# Nanobody variants against thiamine biosynthesis protein ThiS

Target, bacterial ThiS: MVKINGKDFDVSGKTIAEYLTEANYNLKYIAVERNGEIVTKGQYASTVLADGDTVNIVSFVGGG

Starting nanobody, numbered sequentially along its chain: QVQLVESGGGLVQPGGSLRLSCAASGFSISSPRVIAMGWFRQAPGQGLEAVAAIDGKDGRMYYADSVKGRFTISRDNSKNTLYLQMNSLRAEDTAVYYCAADIAGPYDPDDFDWYWGQGTLVTVSS

Co-folded model of the target and the binder:
């Protein structure tokens, strides 16, 4: 399980890019932090989610 | 090149006020390439939280529910500076506050990312 914004998801093995697309995020307004470190937009496609990861997706425009 | 430098952090008692400043250089905060500017914070042992933002196009302001009515974001284009006025501070506002700007690249408008300052520490403690 991967914890995203405090909730558990069964998304291990997906990239951050794949998850953001499936969850319908507008990339323009978000910032992503994984395990306490910022993930830049250029790293989304190469960052693979693993069990035990904690991800925070931070948005200024009502992203929920 | 793009730089953001925060200042104004410090130790303050609960109920107190601070104003954070974010001096921008290497770009104009009024540039059409600026998609948004805002403040994030990270409390000890916590994840990053979005605090407040100004939309670069229409100037619409956005606040986290936890700070609405207490914090005010503003900018002064003539000083190329973003501000965060923090009133009625609480212990849970203790964090490192980061200024950030989401800026489109000069050659590809889809090539945008956040540029981050170094952070300024705000401690709310009696």
């Amino acid at each position: 399980m991967v914890k995203i914004n405090g909730k558990d998801f069964d998304v291990s093995g997906k990239t951050i890019a794949e998850y953001l697309t499936e969850a319908n995020y507008n990339l323009k307004y978000i910032a992503v932090e994984r395990n306490g470190e910022i993930v830049t937009k250029g790293q989304y496609a190469s960052t693979v989610l693993a069990d035990g990861d904690t991800v925070n997706i931070v948005s200024f425009v009502g992203g929920g | 090149q793009v730089q953001l430098v925060e200042s104004g952090g410090g130790l303050v008692q609960p109920g107190g006020s601070l104003r954070l400043s974010c001096a921008a250089s290497g770009f104009s905060i009024s540039s059409p390439r600026v998609i948004a500017m805002g403040w994030f914070r990270q409390a000890p042992g916590q994840g990053l939280e979005a605090v407040a933002a100004i939309d670069g196009k229409d100037g619409r302001m956005y606040y986290a529910d936890s700070v609405k009515g207490r914090f005010t974001i503003s900018r002064d284009n003539s000083k190329n500076t973003l501000y965060l006025q923090m009133n009625s501070l609480r212990a849970e506002d203790t964090a490192v506050y980061y200024c950030a700007a989401d800026i489109a690249g000069p050659y590809d408008p889809d090539d945008f990312d956040w540029y981050w300052g170094q952070g300024t520490l705000v401690t709310v403690s009696s």

All structures here are computed, and each effect is a prediction made from the modelled interface rather than a measurement.

## Step 1

The starting nanobody, the first parent, receives p.Gly38Asn in CDR1, p.Tyr62Trp in CDR2 and p.Asp113Asn in CDR3. It has no reliable placement on ThiS, so the old residues have no assignable contacts.

The combination is predicted to destabilize the complex and is dropped. The variant cannot be placed reliably either, leaving the result unexplained.

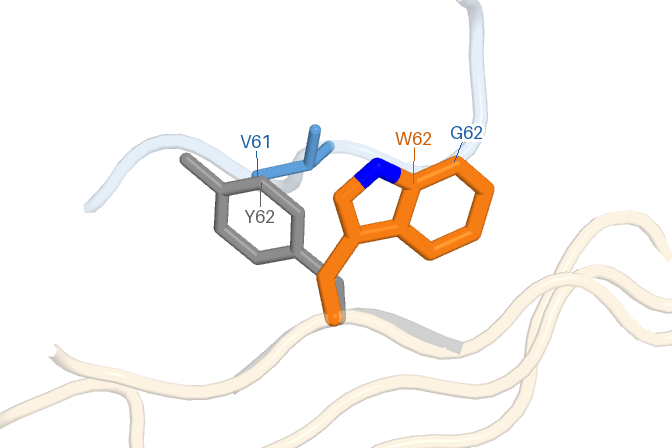
The p.Tyr62Trp change near target Val61 and Gly62, with the old binder laid onto the new pose, the old side chain gray, the new one orange and target residues blue. Dashes in these pictures mark polar contacts in a single prediction; the text follows the consensus of the predictions, so the two can differ.

## Step 2

In CDR3, p.Asp113Arg reverses a charge and p.Trp114Glu replaces a large ring with an acid. Neither old residue has known partners.

The pair is computed to be about neutral, and the parent stays. How the variant sits on the target remains uncertain.

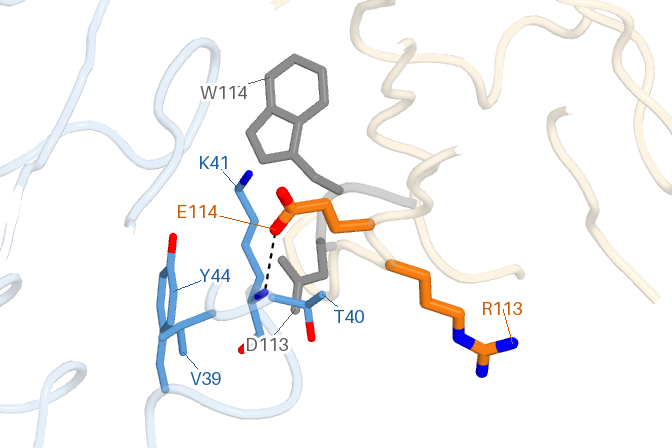
The p.Trp114Glu and p.Asp113Arg changes near target Thr40, Lys41 and Tyr44, with the old binder overlaid on the new pose.

## Step 3

Here p.Ile35Thr makes a CDR1 side chain smaller and more polar, while p.Tyr62Phe removes a hydroxyl from CDR2. The original contacts are unknown.

Predicted stability is essentially unchanged, and neither change is kept. No dependable binding mode emerges.

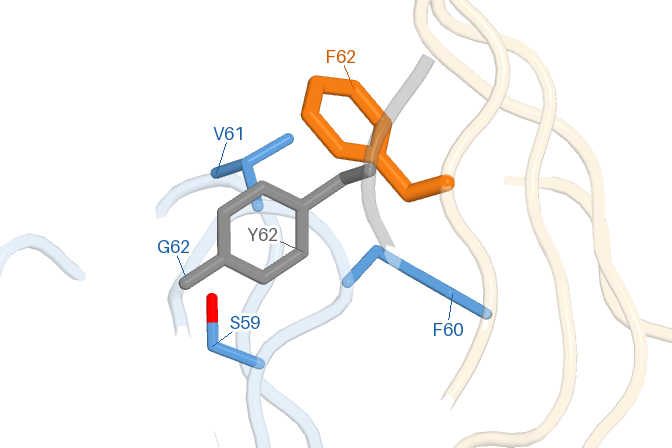
The p.Tyr62Phe change beside target Phe60 and Val61.

## Step 4

Negative charge is redistributed by p.Asp55Ser and p.Tyr62Asp in CDR2 and p.Asp102Gly in CDR3, all at positions without established contacts.

This set is computed to be unfavorable and is discarded. Without a trustworthy pose, the cause cannot be traced.

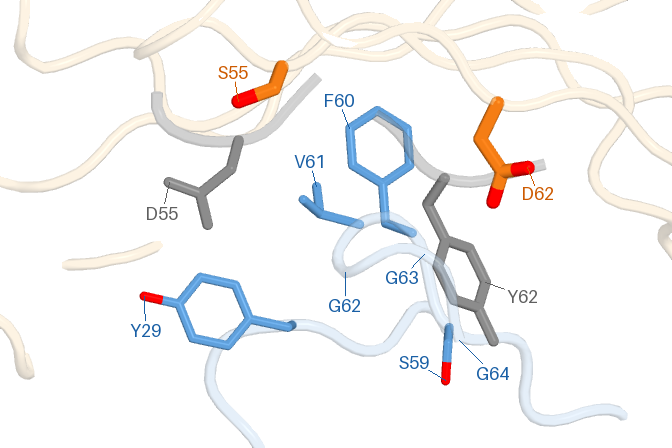
The p.Tyr62Asp and p.Asp55Ser changes with target Tyr29 and the stretch from Ser59 to Gly64.

## Step 5

Two CDR3 residues with undefined partners change: p.Asp102His swaps an acid for an imidazole, and p.Trp114Tyr installs a smaller aromatic group.

The complex is predicted to be about as stable as before, so the parent remains. The interface is still unresolved.

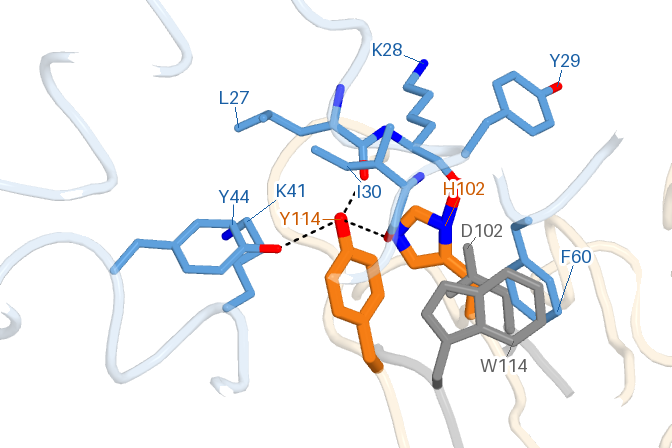
The p.Trp114Tyr and p.Asp102His changes near target Lys28, Tyr29, Lys41 and Phe60.

## Step 6

This step combines p.Ser28Thr and p.Pro32Asp in CDR1 with p.Asp102Thr in CDR3. What the old residues touch is undetermined.

The computed effect is neutral, and the changes are not carried forward. Contacts can nevertheless be read: binder Thr102 rests against target Lys28, while binder Thr28 and Asp32 find no lasting partner.

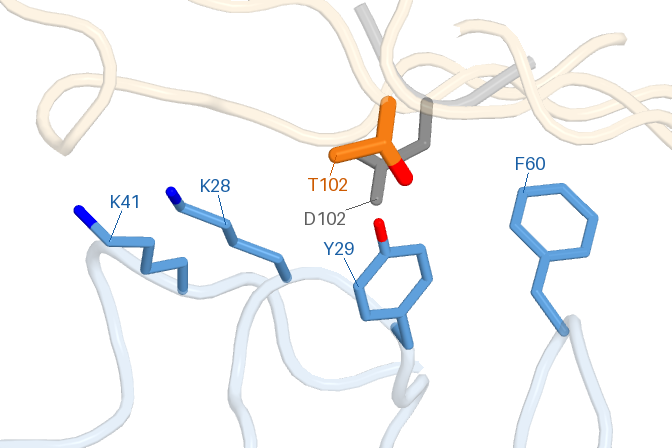
The p.Asp102Thr change among target Lys28, Tyr29, Lys41 and Phe60.

## Step 7

Nonpolar surface is removed by p.Ile35Asn in CDR1 and p.Tyr62Gly in CDR2, again from residues without assigned contacts.

Together they are predicted to destabilize the complex, and the parent is retained. Lost packing surface may matter, but the pose is too uncertain to show it.

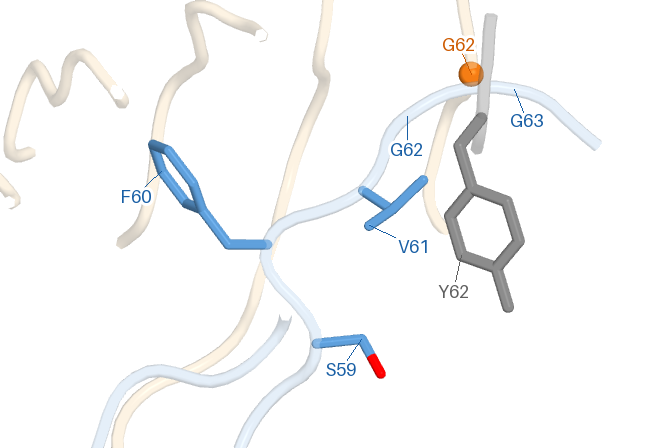
The p.Tyr62Gly change alongside target Ser59 to Gly63.

## Step 8

Two acids with unknown partners are removed, through p.Asp58Gly in CDR2 and p.Asp102Val in CDR3.

The result is computed to be neither favorable nor unfavorable, so the parent stands. The variant has no settled position on ThiS.

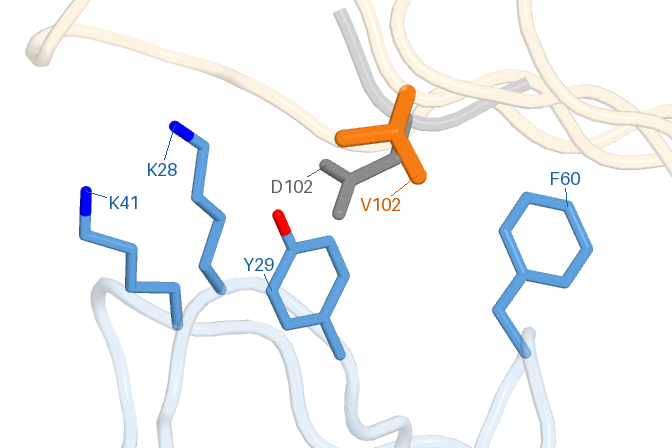
The p.Asp102Val change with target Lys28, Tyr29, Lys41 and Phe60.

## Step 9

Now p.Asp102Thr in CDR3 is paired with p.Arg60Ser in CDR2, removing two opposite charges whose contacts are undefined.

Predicted stability hardly moves, and the pair is set aside. Unlike in step 6, the placement is unreliable, so binder Thr102 apparently does not ensure a defined interface.

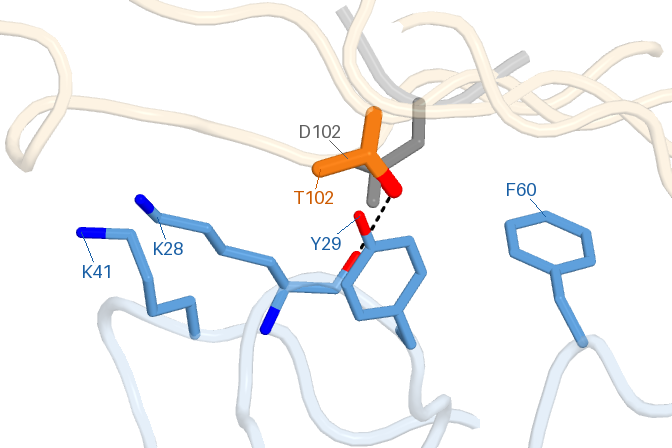
The p.Asp102Thr change near target Lys28, Tyr29, Lys41 and Phe60.

## Step 10

In CDR1, p.Ala36Val enlarges a small side chain, and in CDR3, p.Trp114Asp trades a bulky ring for a short acid. Neither old residue has assignable contacts.

The pair is predicted to stabilize the complex greatly and becomes the parent. In the now defined interface, binder Asp114 lies against target Thr40 and Lys41 and hydrogen bonds to the backbone of that lysine, which sits in a helix. Binder Val36 makes no consistent contact.

A short carboxylate is well suited to accepting a hydrogen bond from an exposed backbone amide, which may anchor CDR3. Glutamate brings no comparable gain in step 2, perhaps because of its length or the accompanying binder Arg113. Binder Val36 could also help by shaping its loop, so neither change takes sole credit.

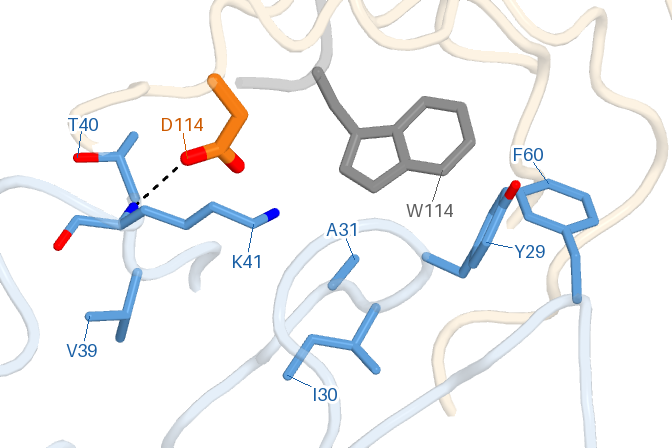
The p.Trp114Asp change beside target Val39, Thr40 and Lys41.

## Step 11

The changes are p.Asp55Trp in CDR2 and p.Phe112Tyr and p.Asp114Ser in CDR3. In the parent, binder Asp55 forms a salt bridge with target Lys28 and a hydrogen bond with target Tyr29. Binder Phe112 contacts target Leu27, Lys28 and Lys41, and binder Asp114 holds target Thr40 and Lys41.

The set is computed to be strongly unfavorable and is dropped. The nanobody no longer has a dependable pose. Removing two acids that engage the target's lysines is a plausible cause, though the added bulk may also contribute.

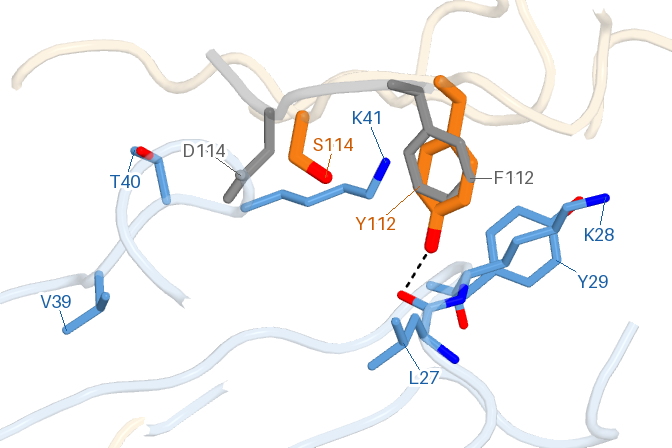
The p.Phe112Tyr and p.Asp114Ser changes near target Leu27, Lys28, Thr40 and Lys41.

## Step 12

Branched aliphatic residues enter through p.Tyr62Ile in CDR2 and p.Asp102Val and p.Phe112Val in CDR3. Beforehand, binder Tyr62 touches target Tyr29, Phe60 and Val61, binder Asp102 forms a salt bridge with target Lys41, and binder Phe112 covers target Leu27, Lys28 and Lys41.

These changes are predicted to stabilize the complex, and all pass into the new parent. Binder Val102 nestles against target Lys28, Lys41 and Phe60, binder Val112 retains both lysines, and binder Ile62 keeps only target Val61.

Elsewhere, binder Ile35 and Val36 gain contact with target Tyr29 and Phe60, respectively, and the salt bridge to target Lys28 passes from binder Asp55 to Asp110. Binder Leu48 and Ala50 lose their respective contacts with target Val58 and Phe60.

Lysine has a long hydrocarbon stem, so the valines probably pack along the stems while acids meet the charged tips. The same p.Asp102Val belongs to a neutral pair in step 8, suggesting that any benefit depends on its surroundings.

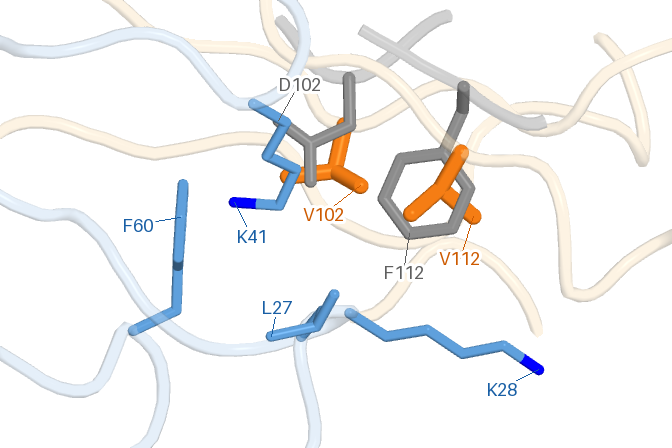
The p.Asp102Val and p.Phe112Val changes with target Leu27, Lys28, Lys41 and Phe60.

## Step 13

This step makes p.Ile62Tyr in CDR2 and p.Val102Trp and p.Asp113Gln in CDR3. Binder Ile62 touches target Val61, binder Val102 meets target Lys28, Lys41 and Phe60, and binder Asp113 hydrogen bonds to the backbone of target Gly42.

The outcome is computed to be unfavorable, leaving the parent in place. Binder Trp102 keeps the valine's partners, adds target Ile30 and Ala31, and hydrogen bonds to the backbone of target Lys28 and Ile30. Binder Tyr62 still meets target Val61, but binder Gln113 only grazes target Lys41 and Gly42.

Binder Asp114 also loses the salt bridge it makes to target Lys41 in the parent, and binder Val36 leaves target Tyr29. The tryptophan's extra contacts seem not to repay a looser hold on the target helix.

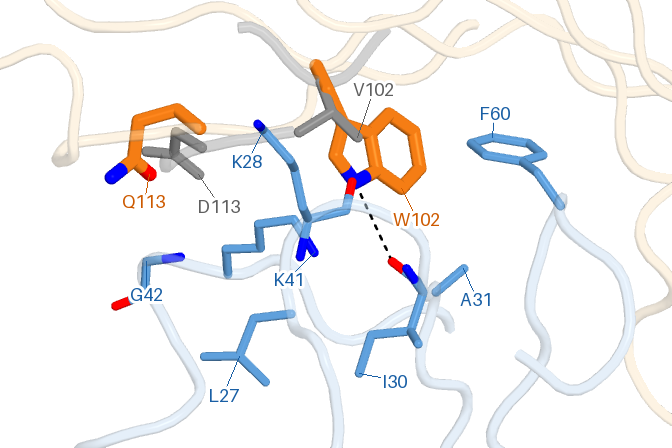
The p.Val102Trp and p.Asp113Gln changes among target Lys28, Ile30, Lys41, Gly42 and Phe60.

## Step 14

Here p.Val36Gly in CDR1 accompanies p.Val102Glu and p.Val112Trp in CDR3. Binder Val36 lies against target Tyr29 and Phe60. Both CDR3 valines contact target Lys28 and Lys41, with binder Val102 also reaching target Phe60.

The trio is predicted to destabilize the complex severely and is not kept. Binder Glu102 forms a salt bridge with target Lys41 and both touches target Tyr29 and hydrogen bonds to its backbone. Binder Trp112 spans target Leu27, Lys28 and Lys41, while binder Gly36 scarcely reaches target Tyr29.

Binder Ile62 loses target Val61, and binder Asp110 loses its bridge to target Lys28. The new polar bonds probably cannot offset these losses and the reduced packing around target Phe60.

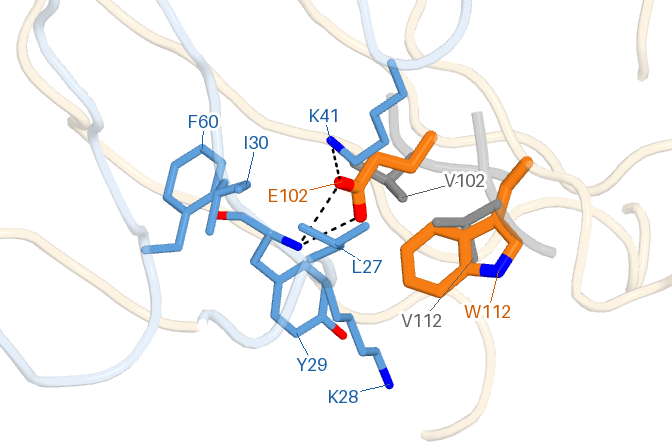
The p.Val102Glu and p.Val112Trp changes near target Leu27, Lys28, Tyr29 and Lys41.

## Step 15

In CDR1, p.Val36Ile lengthens a residue that touches target Tyr29 and Phe60. In CDR2, p.Ile62Tyr replaces one that touches target Val61.

The pair is computed to be favorable and becomes the parent. Both new residues keep those partners, and binder Ala50 regains contact with target Phe60. Isoleucine's extra carbon may fill the space beside the target's rings more snugly, but the tyrosine's contribution cannot be separated from it.

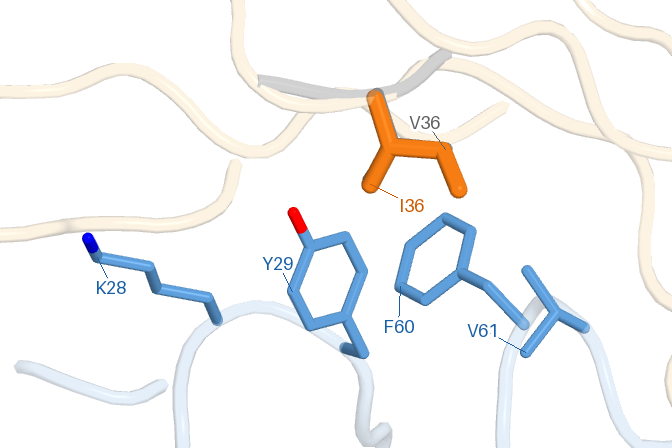
The p.Val36Ile change beside target Tyr29 and Phe60.

## Step 16

Each CDR receives a change: p.Ile36Met, p.Ala53Phe and p.Val112Asp. Binder Ile36 contacts target Tyr29 and Phe60, binder Ala53 also meets target Phe60, and binder Val112 rests on target Lys28 and Lys41.

The combination is predicted to destabilize the complex markedly, so the parent stays. Binder Met36 retains only target Phe60, binder Phe53 reaches target Phe60 and Val61, and binder Asp112 merely brushes target Lys41. Binder Phe40, Tyr62 and Ala100 lose target Val58, Val61 and Phe60, respectively.

The new ring may wedge the surfaces apart, while aspartate offers the lysine stems little nonpolar surface.

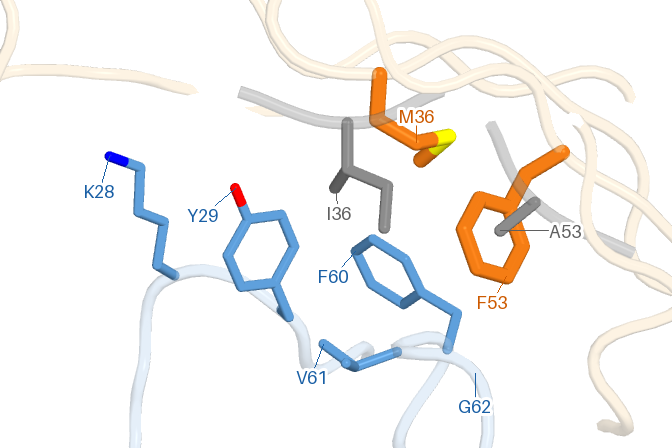
The p.Ile36Met and p.Ala53Phe changes with target Tyr29, Phe60 and Val61.

## Step 17

In CDR1, p.Ile36Ala shortens the side chain against target Tyr29 and Phe60. In CDR3, p.Asp114Ile replaces the acid that touches target Thr40 and engages both the backbone and charge of target Lys41.

This pair is computed to be highly unfavorable and is discarded. The variant cannot be positioned with confidence. Isoleucine cannot make the acid's polar bonds and alanine offers less packing, so either loss or both could be responsible.

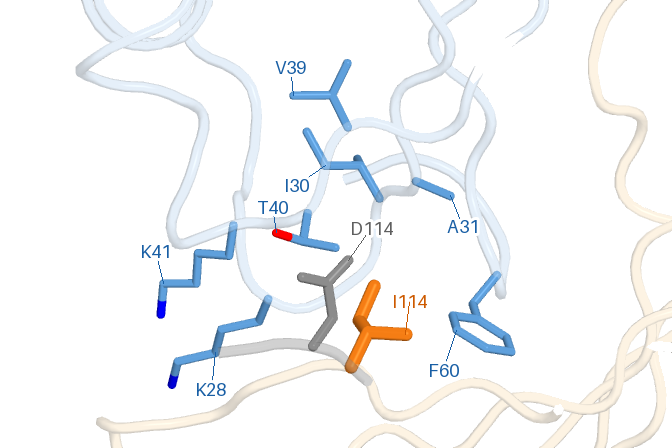
The p.Asp114Ile change near target Val39, Thr40 and Lys41.

## The resulting design

The best design overall comes from step 15. It differs from the start by p.Ala36Ile, p.Asp102Val, p.Phe112Val and p.Trp114Asp, which together are predicted to stabilize the complex greatly and give a confidently modelled interface.

Its sequence: QVQLVESGGGLVQPGGSLRLSCAASGFSISSPRVIIMGWFRQAPGQGLEAVAAIDGKDGRMYYADSVKGRFTISRDNSKNTLYLQMNSLRAEDTAVYYCAAVIAGPYDPDDVDDYWGQGTLVTVSS

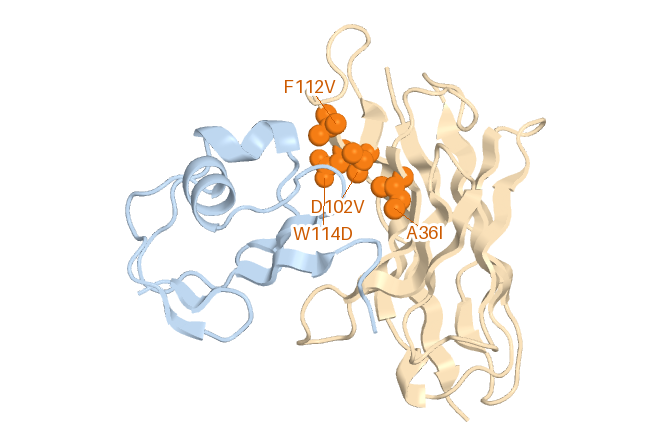
The whole final complex, with the target pale blue, the binder pale orange and side chains that differ from the start as orange spheres.

## What ThiS wants from a binder

Because every step combines changes, preferences at single positions are inferences. The predictions favor a short acid at binder position 114, engaging the backbone and charge of target Lys41, with binder Asp110 pairing with target Lys28. They favor compact nonpolar residues, here valines, at binder positions 102 and 112 against those same lysines.

Around target Tyr29 and Phe60, they favor close aliphatic packing. Binder Ile36 touches both rings, binder Ile35 meets the tyrosine, and binder Ala50, Ala53 and Ala100 leave room for the phenylalanine. Binder Tyr62 covers neighboring target Val61.

The framework also carries the modelled interface. Binder Phe40, Tyr98 and Trp116 supply aromatic surface across target Ala31, Ile38, Val58 and Phe60, while binder Gln42 and the backbone of binder Leu48 hydrogen bond to target Glu33.

On the binder, the predictions disfavor combinations that remove Asp114, shrink position 36, put a ring at 53, or place tryptophan or an acid at 102 or 112. An added hydrogen bond or salt bridge is not expected to help when it costs the surrounding fit.